The starting design is a 76-residue minibinder whose two helices lie against strands, loops and a helical patch of its target, a Collinsella protein containing a bacteriophage lambda replication protein O N-terminal domain.

Target sequence: MSELPSISDIFSDDVNEQRKIKGKMDKANFISVPEWACCVTTVAAERLILGLVWKFGKPSTNKKAMGFYAKSKWIEEHYHLSKNTISRAHTSLKKKRYIQKAGDGSWMLNYAAIYRAAVENGWEPPKS

Starting binder sequence: SIRRFLRRQIRRNKRALDSVTEGMNKYMDATEPILEGLDEDSEEAKAIYDTQAGFFRAANAIFFRIKFLERLLEAA

Co-folded model of the target and the binder:
Amino acid sequence: MSELPSISDIFSDDVNEQRKIKGKMDKANFISVPEWACCVTTVAAERLILGLVWKFGKPSTNKKAMGFYAKSKWIEEHYHLSKNTISRAHTSLKKKRYIQKAGDGSWMLNYAAIYRAAVENGWEPPKS
Amino acid sequence: SIRRFLRRQIRRNKRALDSVTEGMNKYMDATEPILEGLDEDSEEAKAIYDTQAGFFRAANAIFFRIKFLERLLEAA
């Protein structure tokens, strides 16, 4: 059987396989690390924690979603950071006053402090 | 004028943000050693966390209002 695949068949198969793989990768969970997070800390774990609290938190004026409920085990399992790395990142960010734990165990951002620090370190907020 | 009103409101809110930030820093400084001696899940620690979070909420609300007023001033 063995007719050789045409050049067109080879390209079509590669493109189809590429689309399948890209589709699976696009559906994966991911966390954006915003530019402002990179401006206020150089520690990768701290940048990730800021992104998580930002993604799952809402501005403080929205009572329904006031912060990221910390799940160190979930972060450990899905992003493969050690428990100690996560704990140190939380402690460092809290000391800097960028995140704060509420009585229900959730974390929230101090938007004013982060915005000011990011701009001081060269972040250019988008216009409007 | 609208522009003078907005500038005055922006200055007032910037002073309020500074005041809240000063109070927050004093409260954090006073409570950090207390928290080191408390169980993280204790009712005493949770009450302190709620007060610390209250400062964050106040600062965030004032900050967002400043940004809104600045946008209005640019449009006026």
């Amino acid at each position: 059987m063995s007719e050789l695949p045409s050049i067109s068949d080879i390209f079509s198969d590669d493109v189809n396989e590429q689309r399948k793989i890209k589709g699976k990768m696009d559906k994966a969970n991911f966390i954006s690390v915003p530019e402002w997070a990179c401006c206020v800390t150089t520690v990768a774990a701290e940048r990730l924690i800021l992104g998580l609290v930002w993604k799952f938190g809402k501005p403080s004026t929205n009572k329904k979603a006031m912060g990221f409920y910390a799940k160190s085990k979930w972060i450990e399992e899905h992003y493969h950071l050690s428990k100690n790395t996560i704990s140190r990142a939380h402690t460092s960010l809290k000391k800097k006053r960028y995140i704060q734990k509420a009585g229900d165990g959730s974390w929230m951002l101090n938007y004013a402090a982060i915005y000011r620090a990011a701009v001081e370190n060269g972040w250019e907020p988008p216009k409007s | 004028s609208i522009r003078r009103f907005l500038r005055r409101q922006i200055r007032r809110n910037k002073r309020a943000l500074d005041s809240v930030t000063e109070g927050m820093n004093k409260y954090m400084d006073a409570t950090e050693p207390i928290l080191e001696g408390l169980d993280e899940d204790s009712e005493e620690a949770k009450a302190i966390y709620d007060t610390q979070a209250g400062f964050f909420r106040a600062a965030n609300a004032i900050f967002f209002r400043i940004k809104f007023l600045e946008r209005l001033l640019e449009a006026a």

Helix 2 of the binder supplies most of the interface. At its centre, Phe56 rests across target residues 97 to 100 and 108 to 110, while Asn60 hydrogen-bonds to the backbone of target Leu109 and Tyr111. From helix 1, Asp29 and Glu32 form salt bridges with target Arg97, and Glu40 in the connecting loop pairs with target Lys101.

However plausible, all structures and binding effects here are computed predictions, not measurements. Each variant is made from the parent sequence, meaning the best design so far.

## Variant 1: Met24 to Ser, Phe63 to Ile

Met24 in helix 1 only grazes target Asn110, whereas Phe63 in helix 2 lies against target Tyr111, Ala112 and Tyr115. With Ser and Ile in their places, predicted affinity decreases sharply. No reliable binding arrangement emerges. Lost aromatic packing is a plausible cause, but the two mutations cannot be separated.

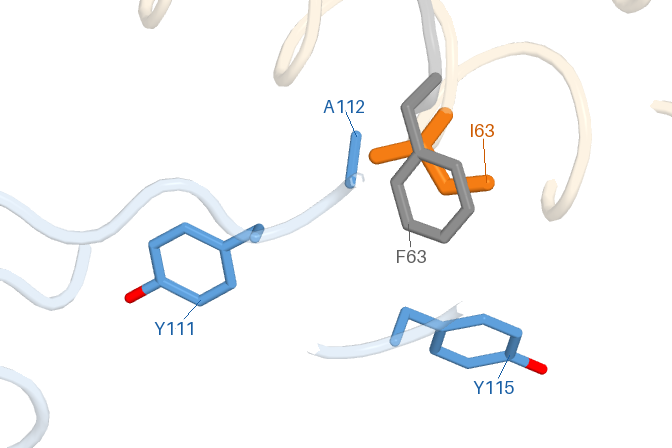
Phe63 to Ile beside target Tyr111, Ala112 and Tyr115, with the old side chain gray, the new one orange and target residues blue. These views use one predicted model apiece and draw its polar contacts as dashes; some don't hold up in repeat predictions, and the text doesn't count them.

## Variant 2: Phe56 to Tyr

This mutation adds a hydroxyl to the central ring, which covers the target segments around Ile99 and Leu109. It is predicted to be tolerated, and the parent sequence stays. Tyr keeps most of the packing and hydrogen-bonds to the backbone of target Arg97 and Ile99. Those bonds may only repay the cost of removing water from the hydroxyl.

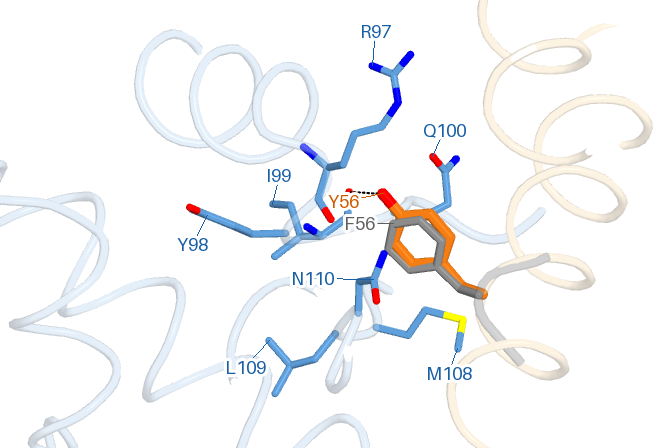
Phe56 to Tyr among target residues 97 to 100 and 108 to 110.

## Variant 3: Glu40 to Asp, Arg57 to Lys, Phe64 to Leu

Glu40 pairs with target Lys101; in helix 2, Arg57 touches target Ser60 and Met108, and Phe64 meets target Pro59 and Tyr111. The variant is a poorer predicted binder. The salt bridge survives, but Lys57 reaches only Met108 and Leu64 only Tyr111, so reduced packing may be responsible.

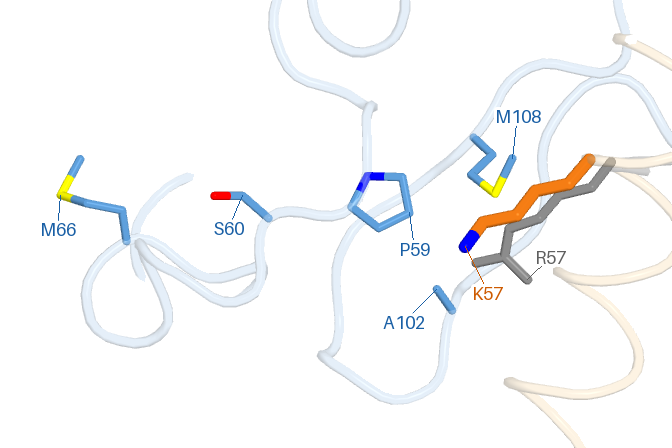
Arg57 to Lys near target Pro59, Ser60 and Met108.

## Variant 4: Asp18 to Thr, Asp50 to Thr, Phe56 to Trp

Asp18 in helix 1 brushes target Arg116, Asp50 in helix 2 hydrogen-bonds to the backbone of target Gly103, and Phe56 fills the centre. Together, the mutations are expected to reduce affinity. Trp56 touches the same residues as Phe, and binder Asn25 gains a hydrogen bond to target Arg97. However, Thr18 makes no lasting contact, Thr50 loses the backbone bond, and binder Tyr49 leaves target Ala102. These losses, or the bulkier ring, could account for the result.

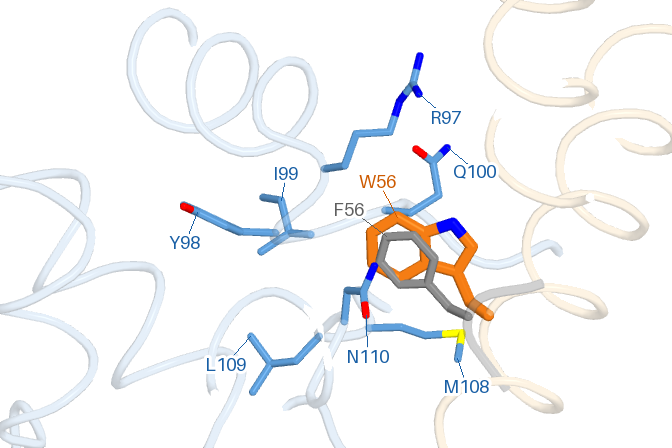
Phe56 to Trp among target residues 97 to 100 and 108 to 110.

## Variant 5: Gln52 to Ala, Arg57 to Lys

In helix 2, Gln52 hydrogen-bonds to target Gln100, and Arg57 touches target Ser60 and Met108. Predicted affinity increases, and this variant becomes the parent sequence. Ala52 rests on Gln100 without the bond, and Lys57 retains Met108. Meanwhile, binder Met24 gains packing against target Arg97, and Asn25 hydrogen-bonds to it. Smaller side chains may let helix 1 settle more favorably, though neither mutation can be credited alone.

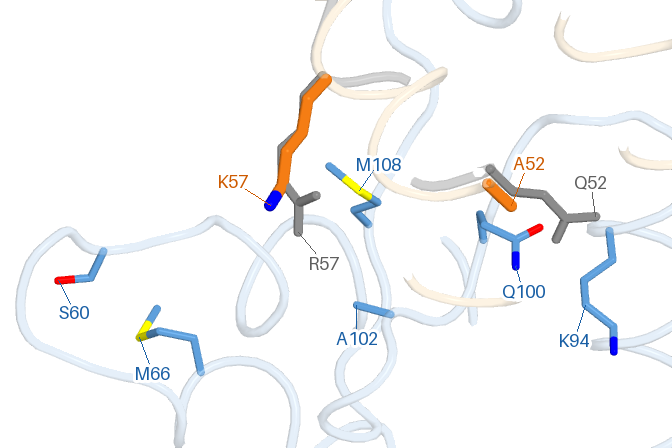
Gln52 to Ala and Arg57 to Lys near target Ser60, Gln100 and Met108.

## Variant 6: Ala58 to Arg

Ala58 belongs to helix 2 but has no persistent target contact. With Arg there, predicted affinity is essentially unchanged, and the parent keeps Ala. The longer side chain finds no partner either, probably because it faces solvent.

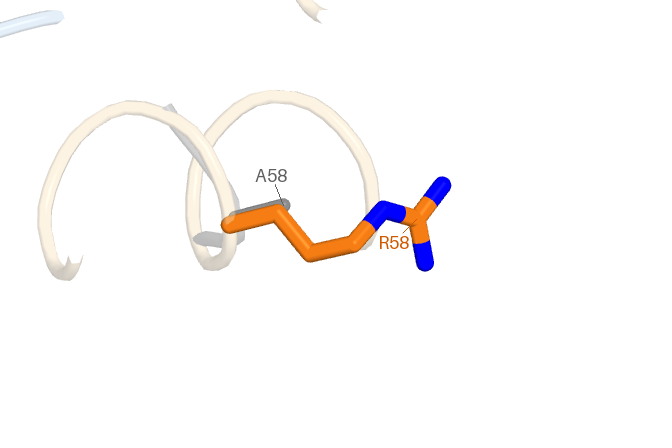
Ala58 to Arg, with no target residue close enough to draw.

## Variant 7: Phe56 to Tyr

In the current parent, Phe56 still spans the target segments around Ile99 and Leu109. The Tyr variant is again a comparable predicted binder and is not carried forward. Its bonds to the backbone of target Arg97 and Ile99 return, while binder Asn25 loses its bond to Arg97, so gains and costs may cancel.

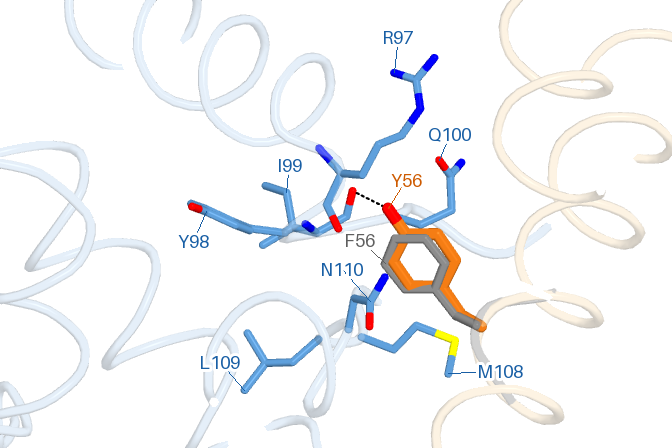
Phe56 to Tyr with target Arg97, Ile99 and their neighbours.

## Variant 8: Tyr49 to Arg

Tyr49, early in helix 2, lies over Lys101 and Ala102 of a target strand. Arg is predicted to be tolerated, without displacing the parent. It covers the same residues, suggesting that its hydrocarbon stem can stand in for the ring.

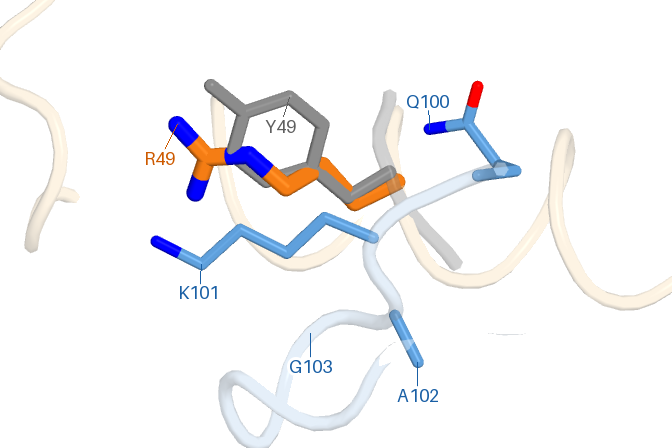
Tyr49 to Arg beside target Lys101 and Ala102.

## Variant 9: Met28 to Tyr, Ala53 to Leu, Phe64 to Val

Met28 in helix 1 contacts target Arg97; in helix 2, Ala53 sits against target Ala102 and Phe64 against target Tyr111. The combination is predicted to be severely damaging. Tyr28 adds a hydrogen bond to target Gln100, Leu53 extends to Gln100 and Met108, Val64 retains Tyr111, and binder Asn60 gains a bond to the backbone of target Ala112. Yet binder Lys46 and Tyr49 lose their packing on target Gly103 and Ala102, respectively. Leu53 may wedge the helix away, although it is not tested alone. Added contacts need not mean a better fit.

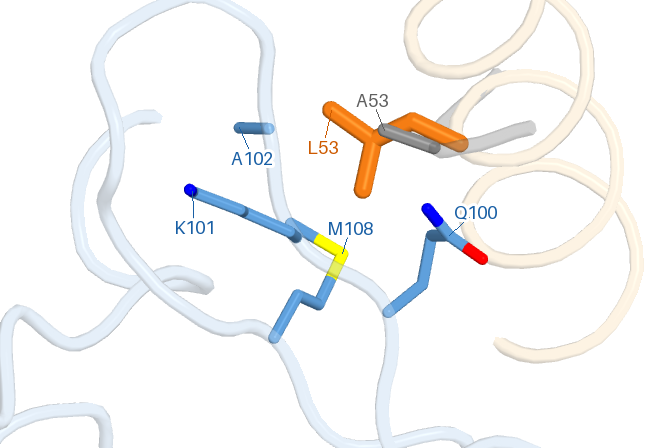
Ala53 to Leu near target Gln100, Ala102 and Met108.

## Variant 10: Lys14 to Glu, Met28 to Ile, Phe56 to Tyr

Lys14 in helix 1 has no regular target partner, Met28 leans on target Arg97, and Phe56 occupies the centre. This is a better predicted binder, and all three mutations enter the parent sequence. Glu14 remains out of contact, Ile28 stays on Arg97, and Tyr56 bonds to the backbone of target Arg97 and Ile99. Since Tyr56 alone makes little difference, the gain probably involves one or both other mutations, perhaps in concert with it. The contacts do not reveal how.

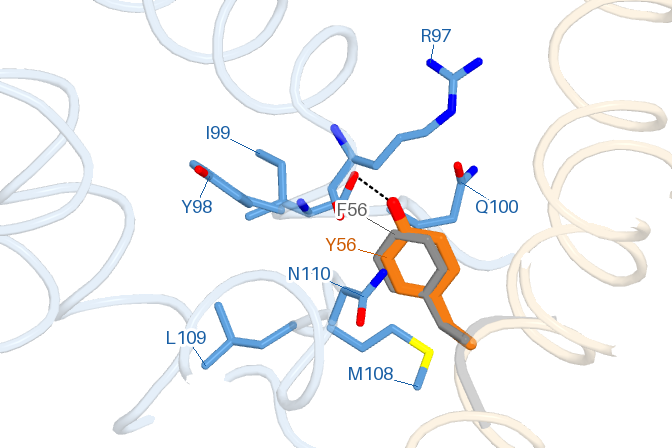
Phe56 to Tyr among target residues 97 to 100 and 108 to 110.

## Variant 11: Ala59 to Ile

Ala59 in helix 2 makes no sustained contact with the target. Replacing it with Ile is expected to enhance affinity, and the mutation joins the parent sequence. Ile59 just reaches target Asn110 and Ala112. The benefit belongs to this single mutation, which may fill a little space at the interface edge or firm up the binder's own packing.

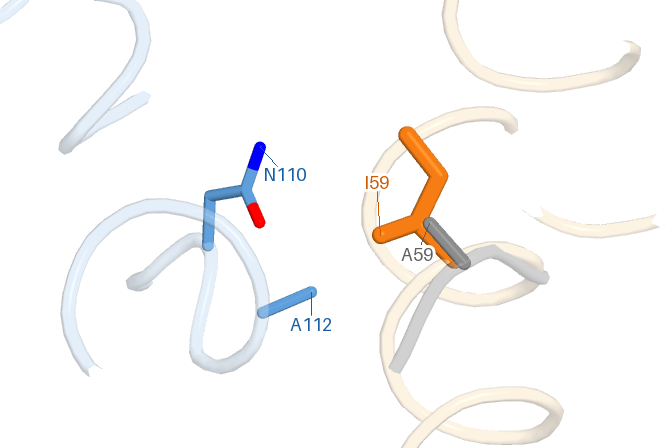
Ala59 to Ile near target Asn110 and Ala112.

## Variant 12: Asp29 to Gln

Asp29 in helix 1 forms a salt bridge with target Arg97. Neutral Gln leaves predicted affinity about level, and the parent is retained. Gln29 only skims Arg97, so the bridge seems to contribute little overall, as is common when water competes for the charges.

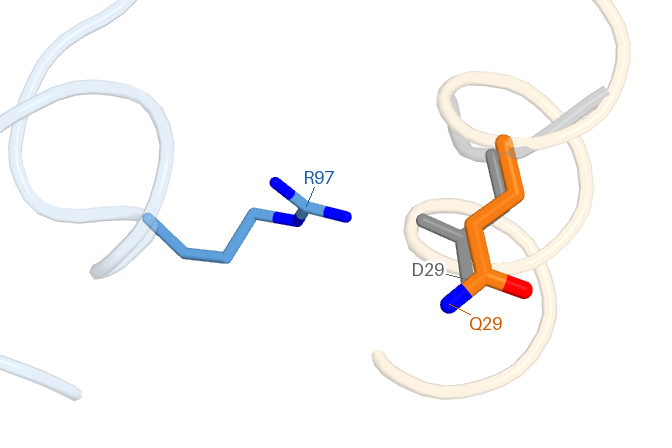
Asp29 to Gln beside target Arg97.

## Variant 13: Glu22 to Ala

Glu22 in helix 1 has no stable target contact. Ala is predicted to be tolerated but is not adopted. It too stays clear of the target, which likely explains the indifference.

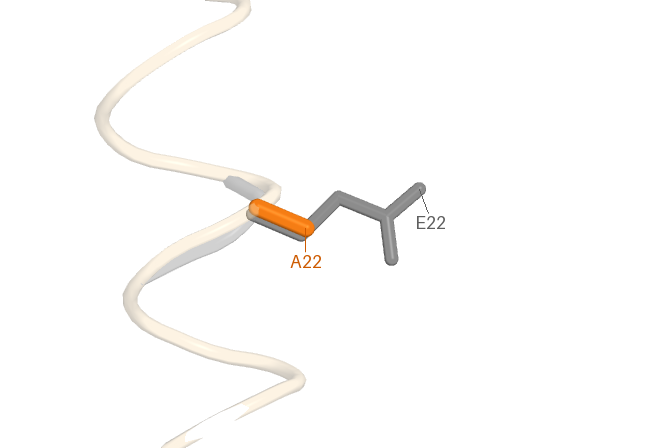
Glu22 to Ala, with no target residue near enough to show.

## Variant 14: Arg71 to Glu

Arg71, late in helix 2, lightly touches the target's terminal Ser128. Reversing its charge has little effect on predicted affinity, so the parent stands. Glu71 makes similarly faint contact, suggesting that charge matters little at this edge.

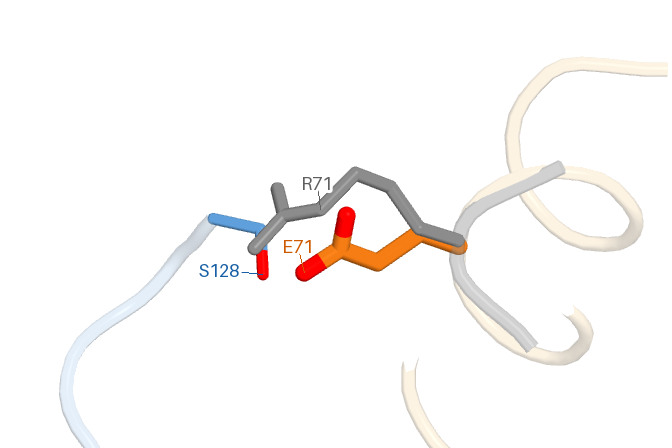
Arg71 to Glu near target Ser128.

## Variant 15: Leu17 to Phe, Asp29 to Ser

In helix 1, Leu17 rests on target Ala112, and Asp29 pairs with target Arg97. Predicted affinity decreases when both are replaced. Phe17 now reaches target Arg116 as well, while Ser29 gives up the salt bridge. Because Gln29 loses that bridge without evident cost, crowding by Phe17 is the likelier cause, though Ser may also weaken the helix.

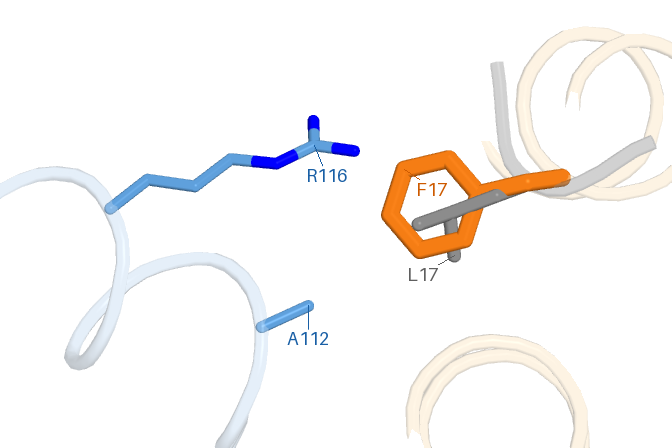
Leu17 to Phe beside target Ala112 and Arg116.

## Variant 16: Lys46 to Asp, Tyr49 to Trp, Ala52 to Asn

These helix 2 residues follow one stretch of the target: Lys46 meets Gly103, Tyr49 covers Lys101 and Ala102, and Ala52 touches Gln100. The result is a poorer predicted binder. Trp49 and Asn52 keep their partners, but Asp46 hardly reaches Gly103. Binder Glu40 also loses its bridge to Lys101, and Tyr56 its packing on target Arg97, hinting that the mutations together shift how the binder sits.

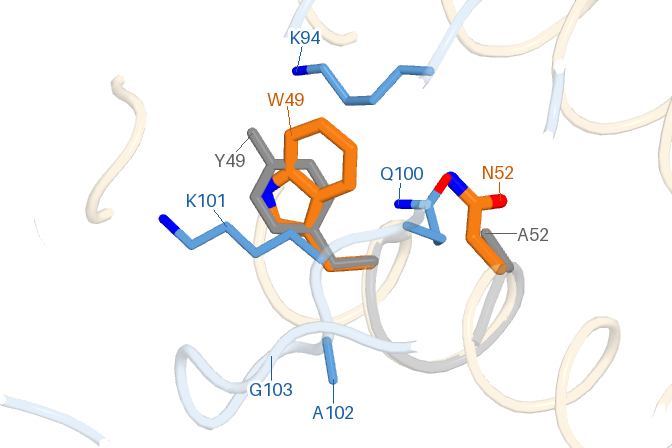
Tyr49 to Trp and Ala52 to Asn along target Gln100 to Gly103.

## Variant 17: Lys67 to Arg, Arg71 to Asn

Late in helix 2, Lys67 lies against target Tyr115, and Arg71 brushes target Ser128. The pair is expected to leave affinity much the same and is not kept. Arg67 adds a hydrogen bond to Tyr115, while Asn71 falls out of contact. A peripheral bond like this may be worth little more than one to water.

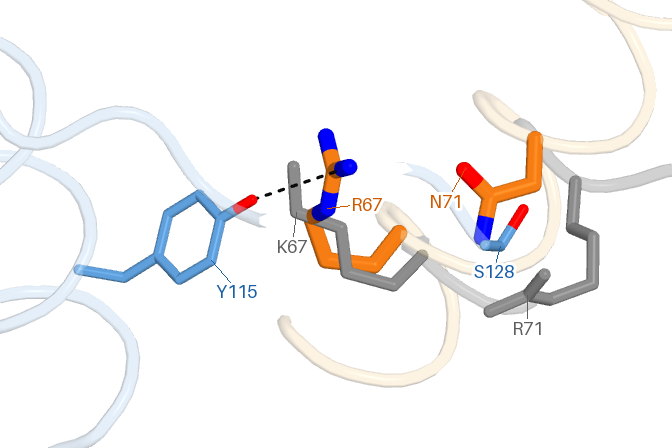
Lys67 to Arg and Arg71 to Asn with target Tyr115 and Ser128.

## Variant 18: Tyr49 to Phe

This mutation removes the hydroxyl from the ring covering target Lys101 and Ala102. Predicted affinity holds steady, and Tyr remains in the parent. Phe49 preserves the packing, so the hydroxyl appears dispensable.

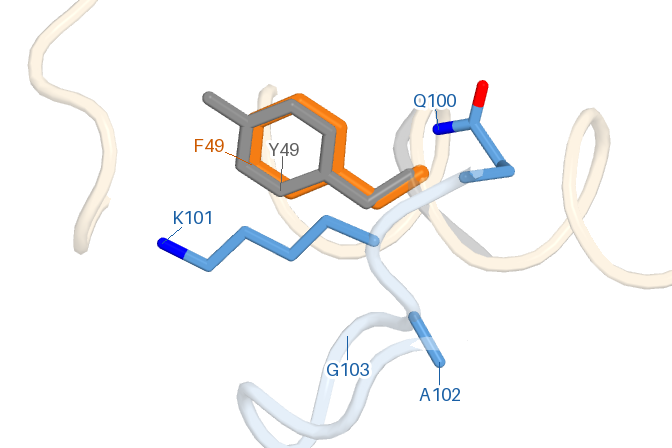
Tyr49 to Phe beside target Lys101 and Ala102.

## Variant 19: Tyr56 to Glu, Arg71 to Thr

Tyr56 provides central packing and bonds to the backbone of target Arg97 and Ile99, while Arg71 grazes target Ser128. These mutations are expected to reduce affinity greatly. The complex cannot be modelled with confidence, leaving the new contacts unknown. Since position 71 accepts Glu and Asn, the likely cause is exchanging the central ring for a charge that is costly to bury.

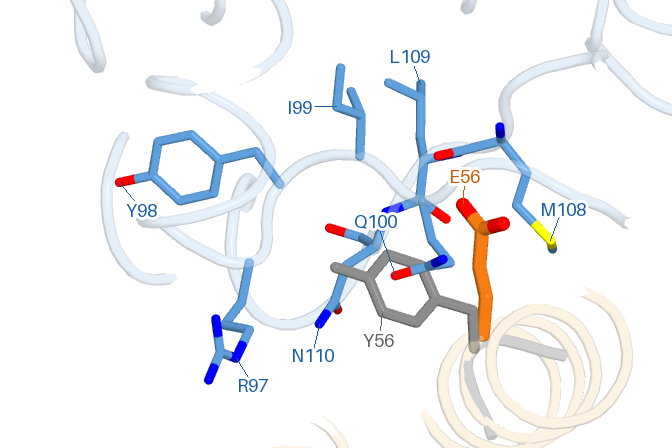
Tyr56 to Glu, laid onto the parent's pose, among target residues 97 to 100 and 108 to 110.

## What the predictions favor

The best design overall is variant 11, a far better predicted binder than the starting design, with a confidently modelled interface.

Final binder sequence: SIRRFLRRQIRRNERALDSVTEGMNKYIDATEPILEGLDEDSEEAKAIYDTAAGFYKAINAIFFRIKFLERLLEAA

It carries Lys14 to Glu, Met28 to Ile, Gln52 to Ala, Phe56 to Tyr, Arg57 to Lys and Ala59 to Ile.

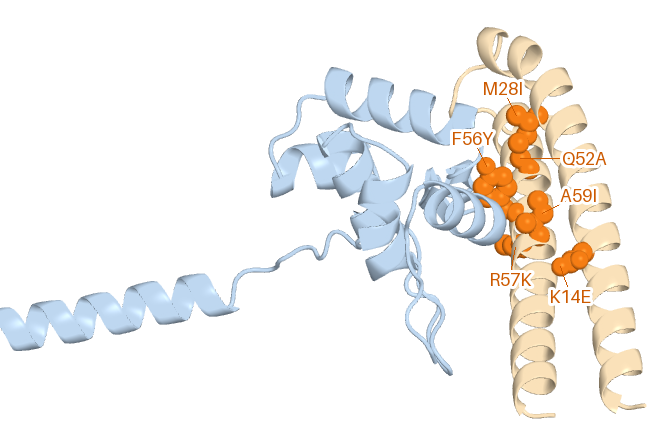
The whole final complex, with the target pale blue, the binder pale orange and side chains that differ from the start as orange spheres.

The predictions favor a helix that places Phe or Tyr at binder position 56, across the target segments around Ile99 and Leu109. Beside it, Asn60 bonds to the target backbone, although its importance is untested. Phe63 and Phe64 cover the patch around target Tyr111, and every variant replacing either fares worse, always alongside other mutations. Hydrophobic Ile59 is the only mutation predicted to be advantageous on its own.

Along target Gln100 to Gly103, the favored binder has small residues at 52 and 53, a hydrogen-bonding Asp50, Lys46, an acidic residue at 40, and Tyr, Phe or Arg at 49. Helix 1 surrounds target Arg97 with Met24, Asn25 and Ile28, while the charge at 29 seems optional. Binder positions 22, 58 and 71 appear permissive.

The predictions argue most clearly against an acidic residue at binder position 56. More tentatively, because the evidence comes from combined mutations, they discourage extra bulk at 17, 52 and 53, loss of the backbone bond from 50, and smaller side chains at 63 and 64.